Student: The target is Protein ArsC, with this sequence: MKKKILFICTHNSARSQLAEGLVNTLCSNKFQAFSAGSTPTNVNPYAIEALKEIGIDIKGHYSKSINEFEGQYFDYVVTVCDNARDSCPFFPGAKKYIHASFKDPSSVVGNSEEILNAFRKTRDEIKQWILEFICNSTI

The starting minibinder is: GYGLSLEEAYQAALDFYRENGMDETAEMLKEYRKFSSDAELRDMIRMMKRVFGKKFERTLKRQAKKKKARQ

Tutor: Every structure and every verdict on binding here comes from computation, not measurement.

Student: The first candidate changes binder leucine 29 to glutamate and methionine 47 to asparagine. How does it fare?

Tutor: It ranks far lower, so the start remains our baseline. There, binder Leu29 in helix 2 rests against target Phe90, and binder Met47 in helix 3 against target Glu70 and Pro92. The candidate has no reliable predicted placement. A charge beside an aromatic ring is plausibly costly, but either substitution could be responsible.

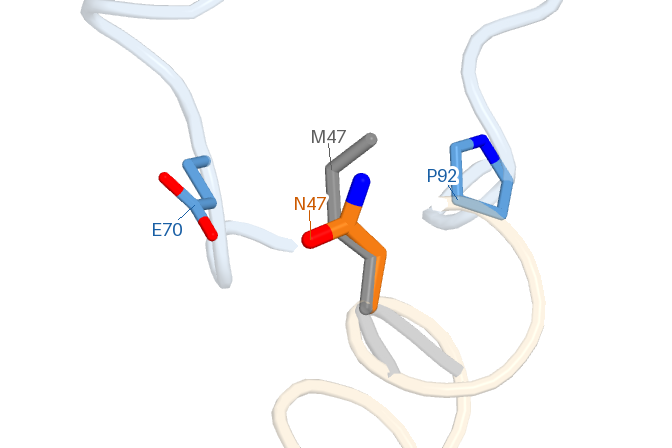
Methionine 47 to asparagine is overlaid on the baseline pose, with the old side chain gray, the new one orange, and target Glu70 and Pro92 blue. These views use one predicted model apiece and draw its polar contacts as dashes; the text follows the consensus of the predictions, so the two can differ.

Student: What about methionine 44 to glutamine?

Tutor: The modelled interaction gets weaker. Binder Met44, in helix 3, lies against target Phe90 and Pro92. Where glutamine would sit is uncertain, but its polar amide probably suits those nonpolar rings less well.

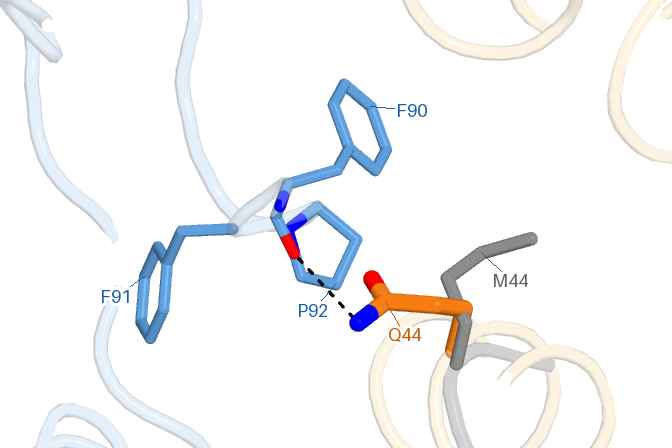
Methionine 44 to glutamine is shown with target Phe90, Phe91 and Pro92.

Student: And phenylalanine 35 to glutamine?

Tutor: The ranking hardly moves, and the baseline stays. This helix 2 position trades contact with target Arg85 for target Ser87. Elsewhere, binder Met28 reaches target His99 and binder Met47 reaches target Phe91. The ring at position 35 appears dispensable.

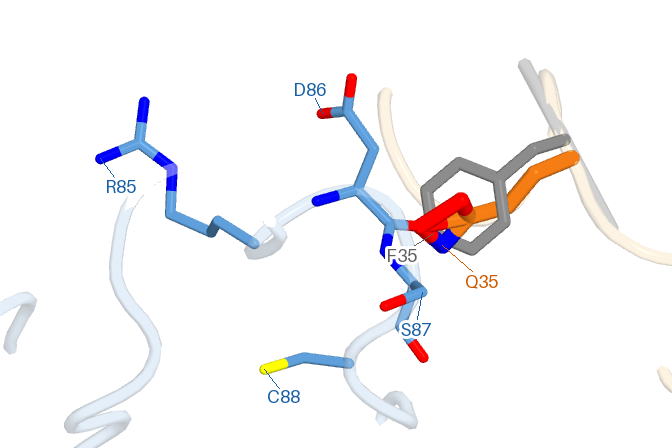
Phenylalanine 35 to glutamine appears beside target Arg85 and Ser87.

Student: Suppose we change phenylalanine 35 to threonine and methionine 47 to lysine.

Tutor: That ranks higher and becomes the baseline. Binder Thr35 has no consistent target contact. Binder Lys47 still lies against target Glu70 and Pro92, and adds a salt bridge to Glu70. Binder Glu24 gains contact with target Tyr97, while binder Met48 eases away from target Pro92 and binder Arg50 loses its bridge to target Glu70. Lysine offers a methionine-like stem with a positive tip, which may explain the gain, though neither substitution is tested alone.

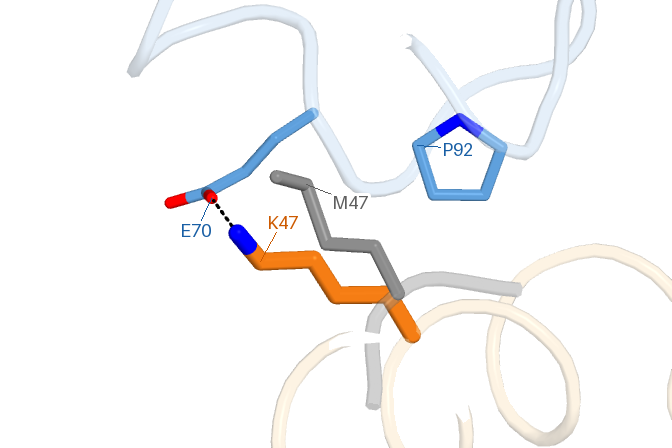
Methionine 47 to lysine is drawn with target Glu70 and Pro92.

Student: What does leucine 29 to lysine do?

Tutor: It makes the modelled interaction much weaker. Binder Leu29 touches target Phe90, whereas the lysine candidate cannot be placed reliably. Together with the earlier glutamate candidate, this suggests that the site favors a nonpolar side chain over either charge.

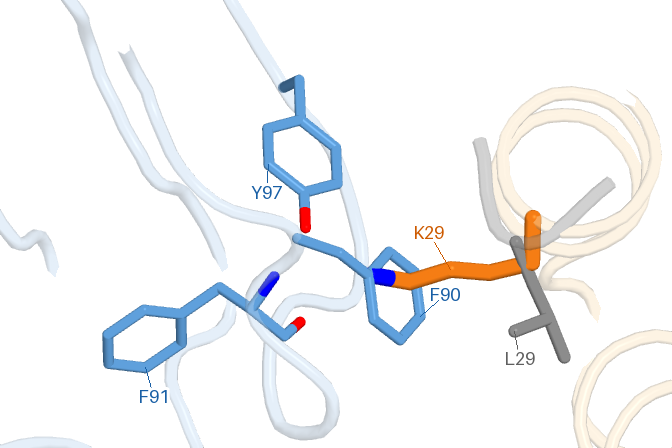
Leucine 29 to lysine is overlaid on the baseline pose near target Phe90, Phe91 and Tyr97.

Student: How about lysine 47 to serine with valine 51 to tryptophan?

Tutor: This pair ranks far below the baseline. Binder Lys47 bridges to target Glu70, and binder Val51, also in helix 3, fits against the target loop at Gly71, Gln72 and Tyr73. No dependable arrangement emerges for the candidate. Serine cannot form a salt bridge and tryptophan may crowd the loop, but their effects cannot be separated.

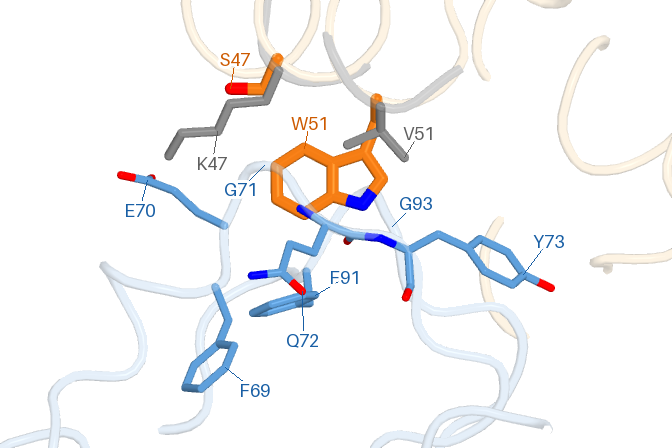
Valine 51 to tryptophan and lysine 47 to serine are overlaid on the baseline pose near target Glu70, Gly71, Gln72 and Tyr73.

Student: And glycine 21 to glutamine?

Tutor: The modelled interaction is essentially unchanged, so glycine stays. Either residue in this binder loop only grazes target Lys95, so the added side chain seems to have little to engage.

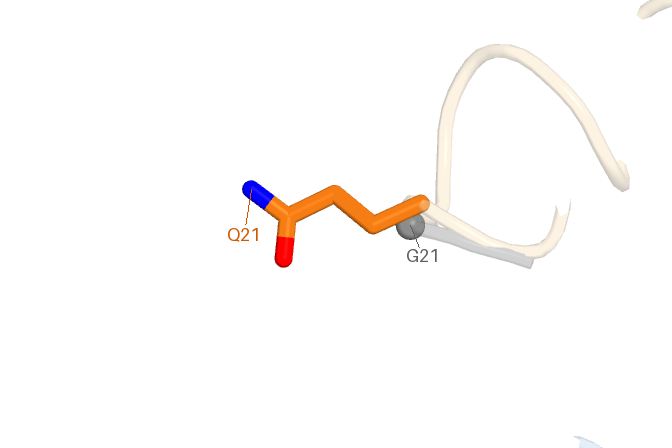
Glycine 21 to glutamine is shown with no target residue near enough to draw.

Student: What happens with methionine 22 to tyrosine and glutamate 24 to tryptophan?

Tutor: The candidate ranks much lower. In the baseline, binder Met22 reaches from a loop to target Lys95, and binder Glu24 in helix 2 meets target Tyr97. The new contacts are too uncertain to describe. The bulky rings may fit poorly, though either could account for the drop.

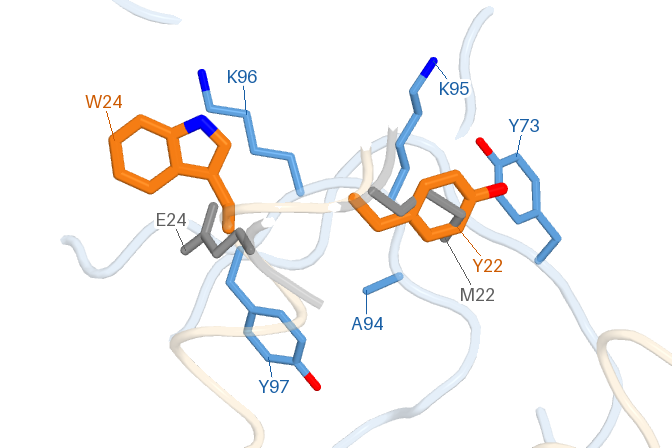
Methionine 22 to tyrosine and glutamate 24 to tryptophan appear with target Tyr73, Lys95 and Tyr97.

Student: Take methionine 48 to tyrosine together with arginine 50 to glutamate.

Tutor: A far weaker modelled interaction results. In helix 3, binder Met48 only brushes target Pro92, and binder Arg50 only brushes target Gly71. Those light contacts do not explain the drop, and the candidate has no trustworthy pose. Glutamate might repel target Glu70, or tyrosine might lack room.

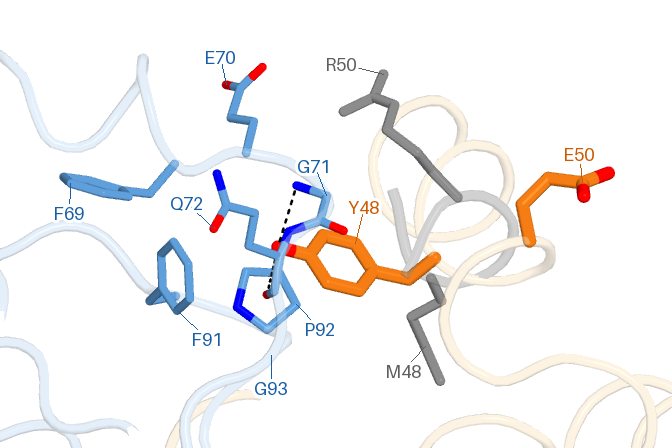
Methionine 48 to tyrosine and arginine 50 to glutamate are shown with target Glu70, Gly71 and Pro92.

Student: What about tyrosine 17 to phenylalanine and valine 51 to glutamine?

Tutor: That ranks lower. In helix 1, binder Tyr17 touches target Phe90 and hydrogen-bonds to the backbone of target Pro92. Phenylalanine touches both but lacks the hydroxyl for that bond. Binder Gln51 hydrogen-bonds to the target backbone at Gly71 and Gln72 and meets Gly93, but leaves Tyr73. Despite gains elsewhere, binder Met22 and Thr25 lose interactions with target Lys95, as does binder Glu24 with target Tyr97. The new hydrogen bonds apparently do not repay the combined losses.

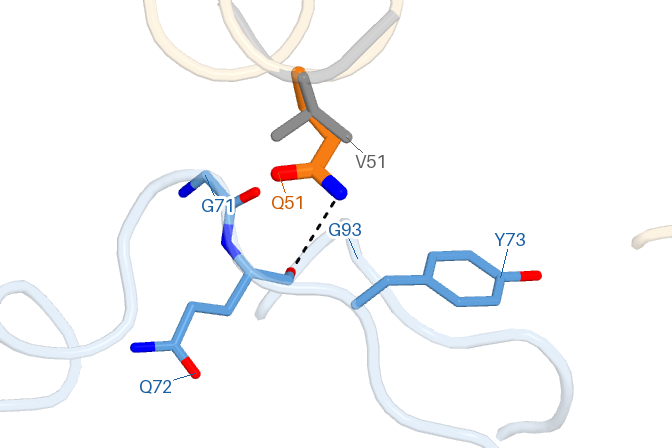
Valine 51 to glutamine is shown near target Gly71, Gln72, Tyr73 and Gly93, with the old binder overlaid on the new pose.

Student: And arginine 50 to lysine?

Tutor: The modelled interaction gets stronger, making this the baseline. Where arginine only skims target Gly71, binder Lys50 settles against target Glu70 and Gly71 and forms a salt bridge with Glu70. Binder Arg46 also gains a bridge to that glutamate, while binder Lys47 loses its own. The charge is unchanged, so the benefit probably comes from how the slimmer lysine fits.

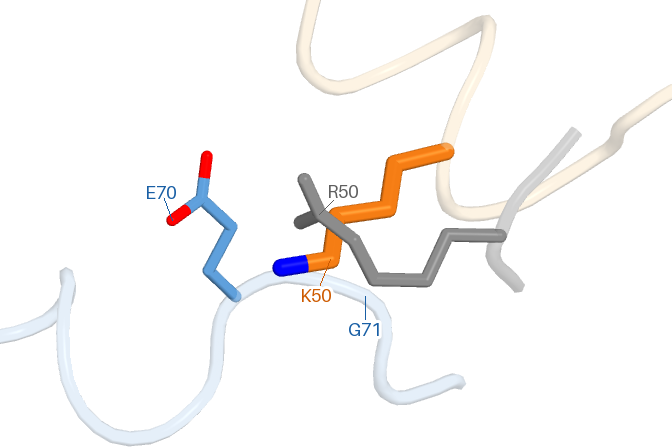
Arginine 50 to lysine appears beside target Glu70 and Gly71.

Student: How do methionine 28 to isoleucine and lysine 50 to threonine compare?

Tutor: Together they rank lower. In helix 2, binder Ile28 keeps methionine's contacts with target Phe90 and Tyr97. Binder Thr50 loses the packing and salt bridge with target Glu70 and scarcely reaches Gly71. That loss is the likelier cause, although isoleucine's branched shape could also matter.

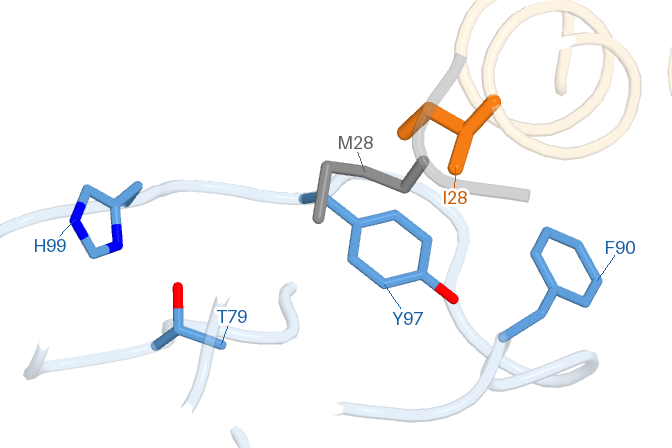
Methionine 28 to isoleucine is drawn with target Thr79, Phe90, Tyr97 and His99.

Student: What follows from tyrosine 17 to asparagine?

Tutor: The modelled interaction weakens sharply. Binder Tyr17 lies against target Phe90 and Pro92 and hydrogen-bonds to the latter's backbone, whereas asparagine holds no lasting target contact. It can form hydrogen bonds, but presumably lacks the reach and the broad ring surface.

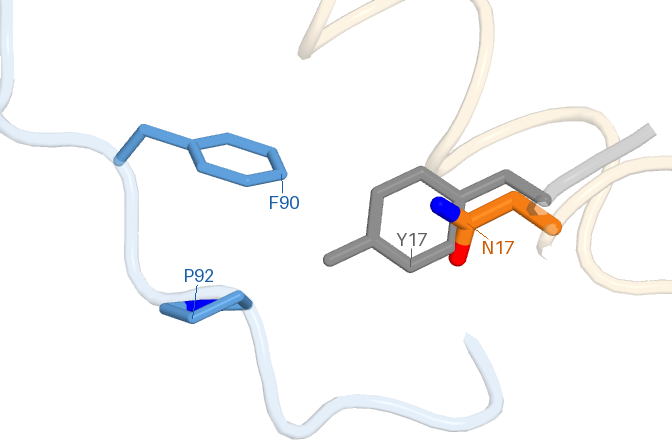
Tyrosine 17 to asparagine is shown with target Phe90 and Pro92.

Student: And leucine 29 to phenylalanine?

Tutor: This candidate ranks far higher and is carried forward as the baseline. Binder Phe29 touches target Phe90 just as leucine does, so no new partner explains the gain. A larger nonpolar surface meeting an aromatic ring is a reasonable inference, consistent with the low ranks of both candidates carrying a charge here.

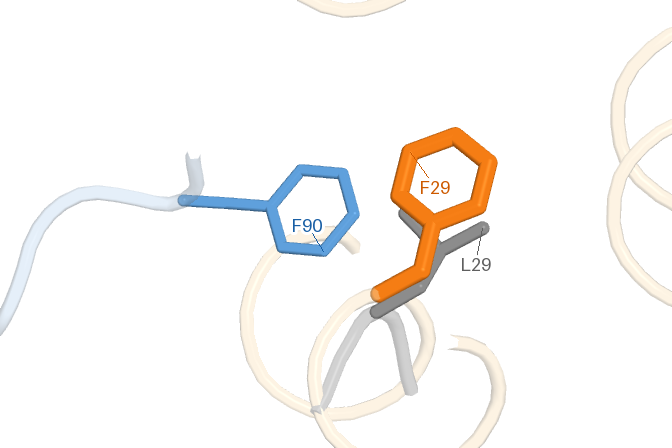
Leucine 29 to phenylalanine appears beside target Phe90.

Student: What about valine 51 to leucine?

Tutor: It weakens the modelled interaction. Binder Val51 meets target Gly71, Tyr73 and Gly93. Leucine keeps Gly71 but exchanges the others for target Gln72 and Pro92, and binder Lys50 slips off target Gly71. As the tryptophan and glutamine candidates also hint, this spot seems to prefer a compact side chain.

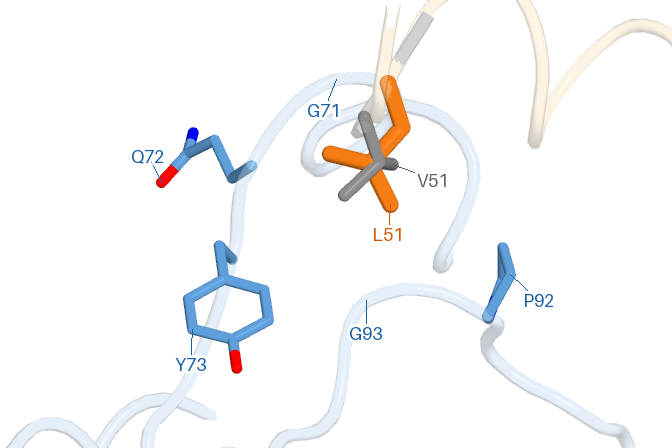
Valine 51 to leucine is drawn among target Gly71, Gln72, Tyr73, Pro92 and Gly93.

Student: Suppose we change methionine 28 to asparagine and phenylalanine 29 to leucine.

Tutor: The result ranks much lower. Both binder positions still touch target Phe90, and binder Asn28 retains target Tyr97. Some contacts appear elsewhere, but binder Lys50 loses its packing and salt bridge with target Glu70. Undoing the phenylalanine substitution probably explains much of the fall, given its effect alone.

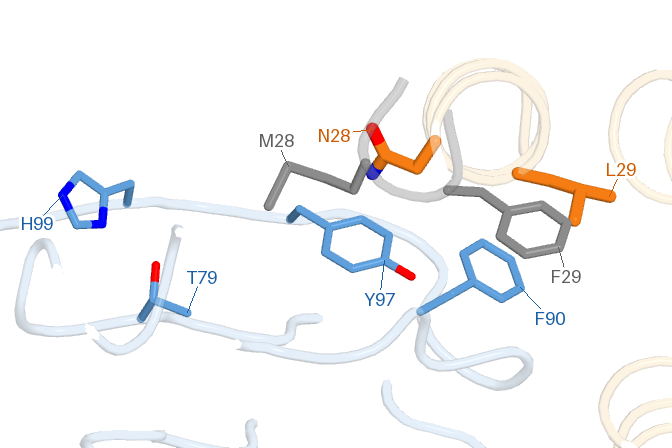
Methionine 28 to asparagine and phenylalanine 29 to leucine appear with target Phe90, Tyr97 and His99.

Student: And methionine 28 to asparagine with methionine 48 to isoleucine?

Tutor: The modelled interaction is weaker, so the baseline holds. Binder Asn28 keeps target Tyr97 but loses Phe90, while binder Ile48, like methionine, only grazes target Pro92. Binder Lys47 regains its bridge to target Glu70 as binder Lys50 loses packing there. A short polar residue at 28 may cover the target's rings poorly, though isoleucine could contribute.

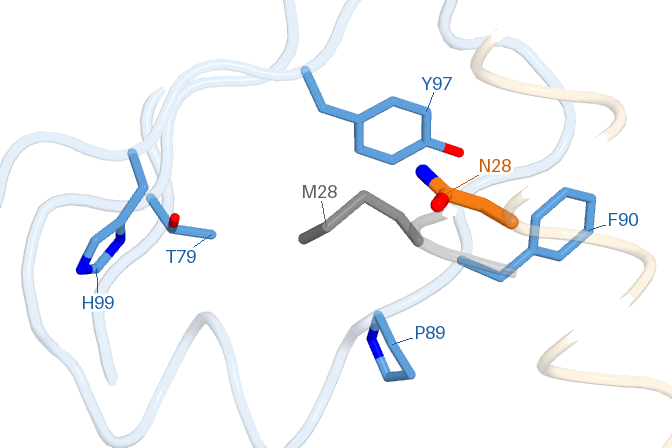
Methionine 28 to asparagine is shown with target Pro89, Phe90, Tyr97 and His99.

Student: Which design ranks highest overall?

Tutor: The one combining phenylalanine 35 to threonine, methionine 47 to lysine, arginine 50 to lysine and leucine 29 to phenylalanine. It ranks far above the start, and its interface is predicted with confidence.

Its sequence is: GYGLSLEEAYQAALDFYRENGMDETAEMFKEYRKTSSDAELRDMIRKMKKVFGKKFERTLKRQAKKKKARQ

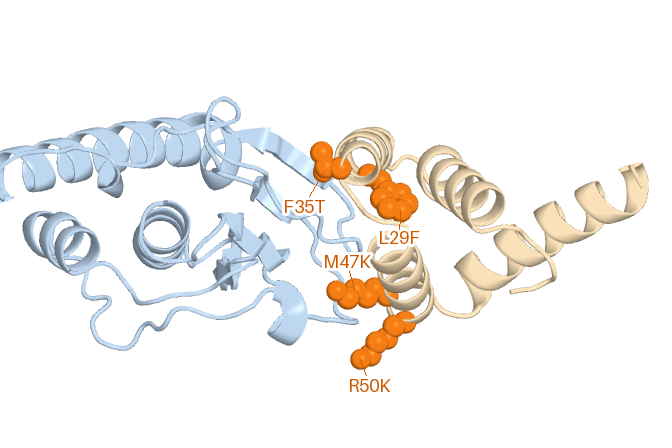
The whole final complex shows the target in pale blue and the binder in pale orange, with side chains that differ from the start as orange spheres.

Student: So what does this target want from a binder?

Tutor: The predictions favor a largely nonpolar cradle around target Phe90, built from binder Tyr17, Thr25, Met28, Phe29, Tyr32 and Met44. Phenylalanine is the best residue tried at 29, methionine appears well suited to 28 and 44, and tyrosine at 17 supplies both a ring and a hydrogen bond to the target backbone at Pro92.

They also favor long, positive side chains at binder positions 46, 47 and 50 around target Glu70, with lysine preferred to arginine at 50, and a compact valine at 51 against target Gly71, Tyr73 and Gly93. Binder positions 21 and 35 look tolerant.

They disfavor charge at binder position 29, a polar amide at 44, a short side chain at 17 and extra bulk at 51. Less certainly, because the evidence comes from paired substitutions, they argue against asparagine at 28, short polar residues at 47 or 50, negative charge at 50, and large rings at 22, 24 or 48.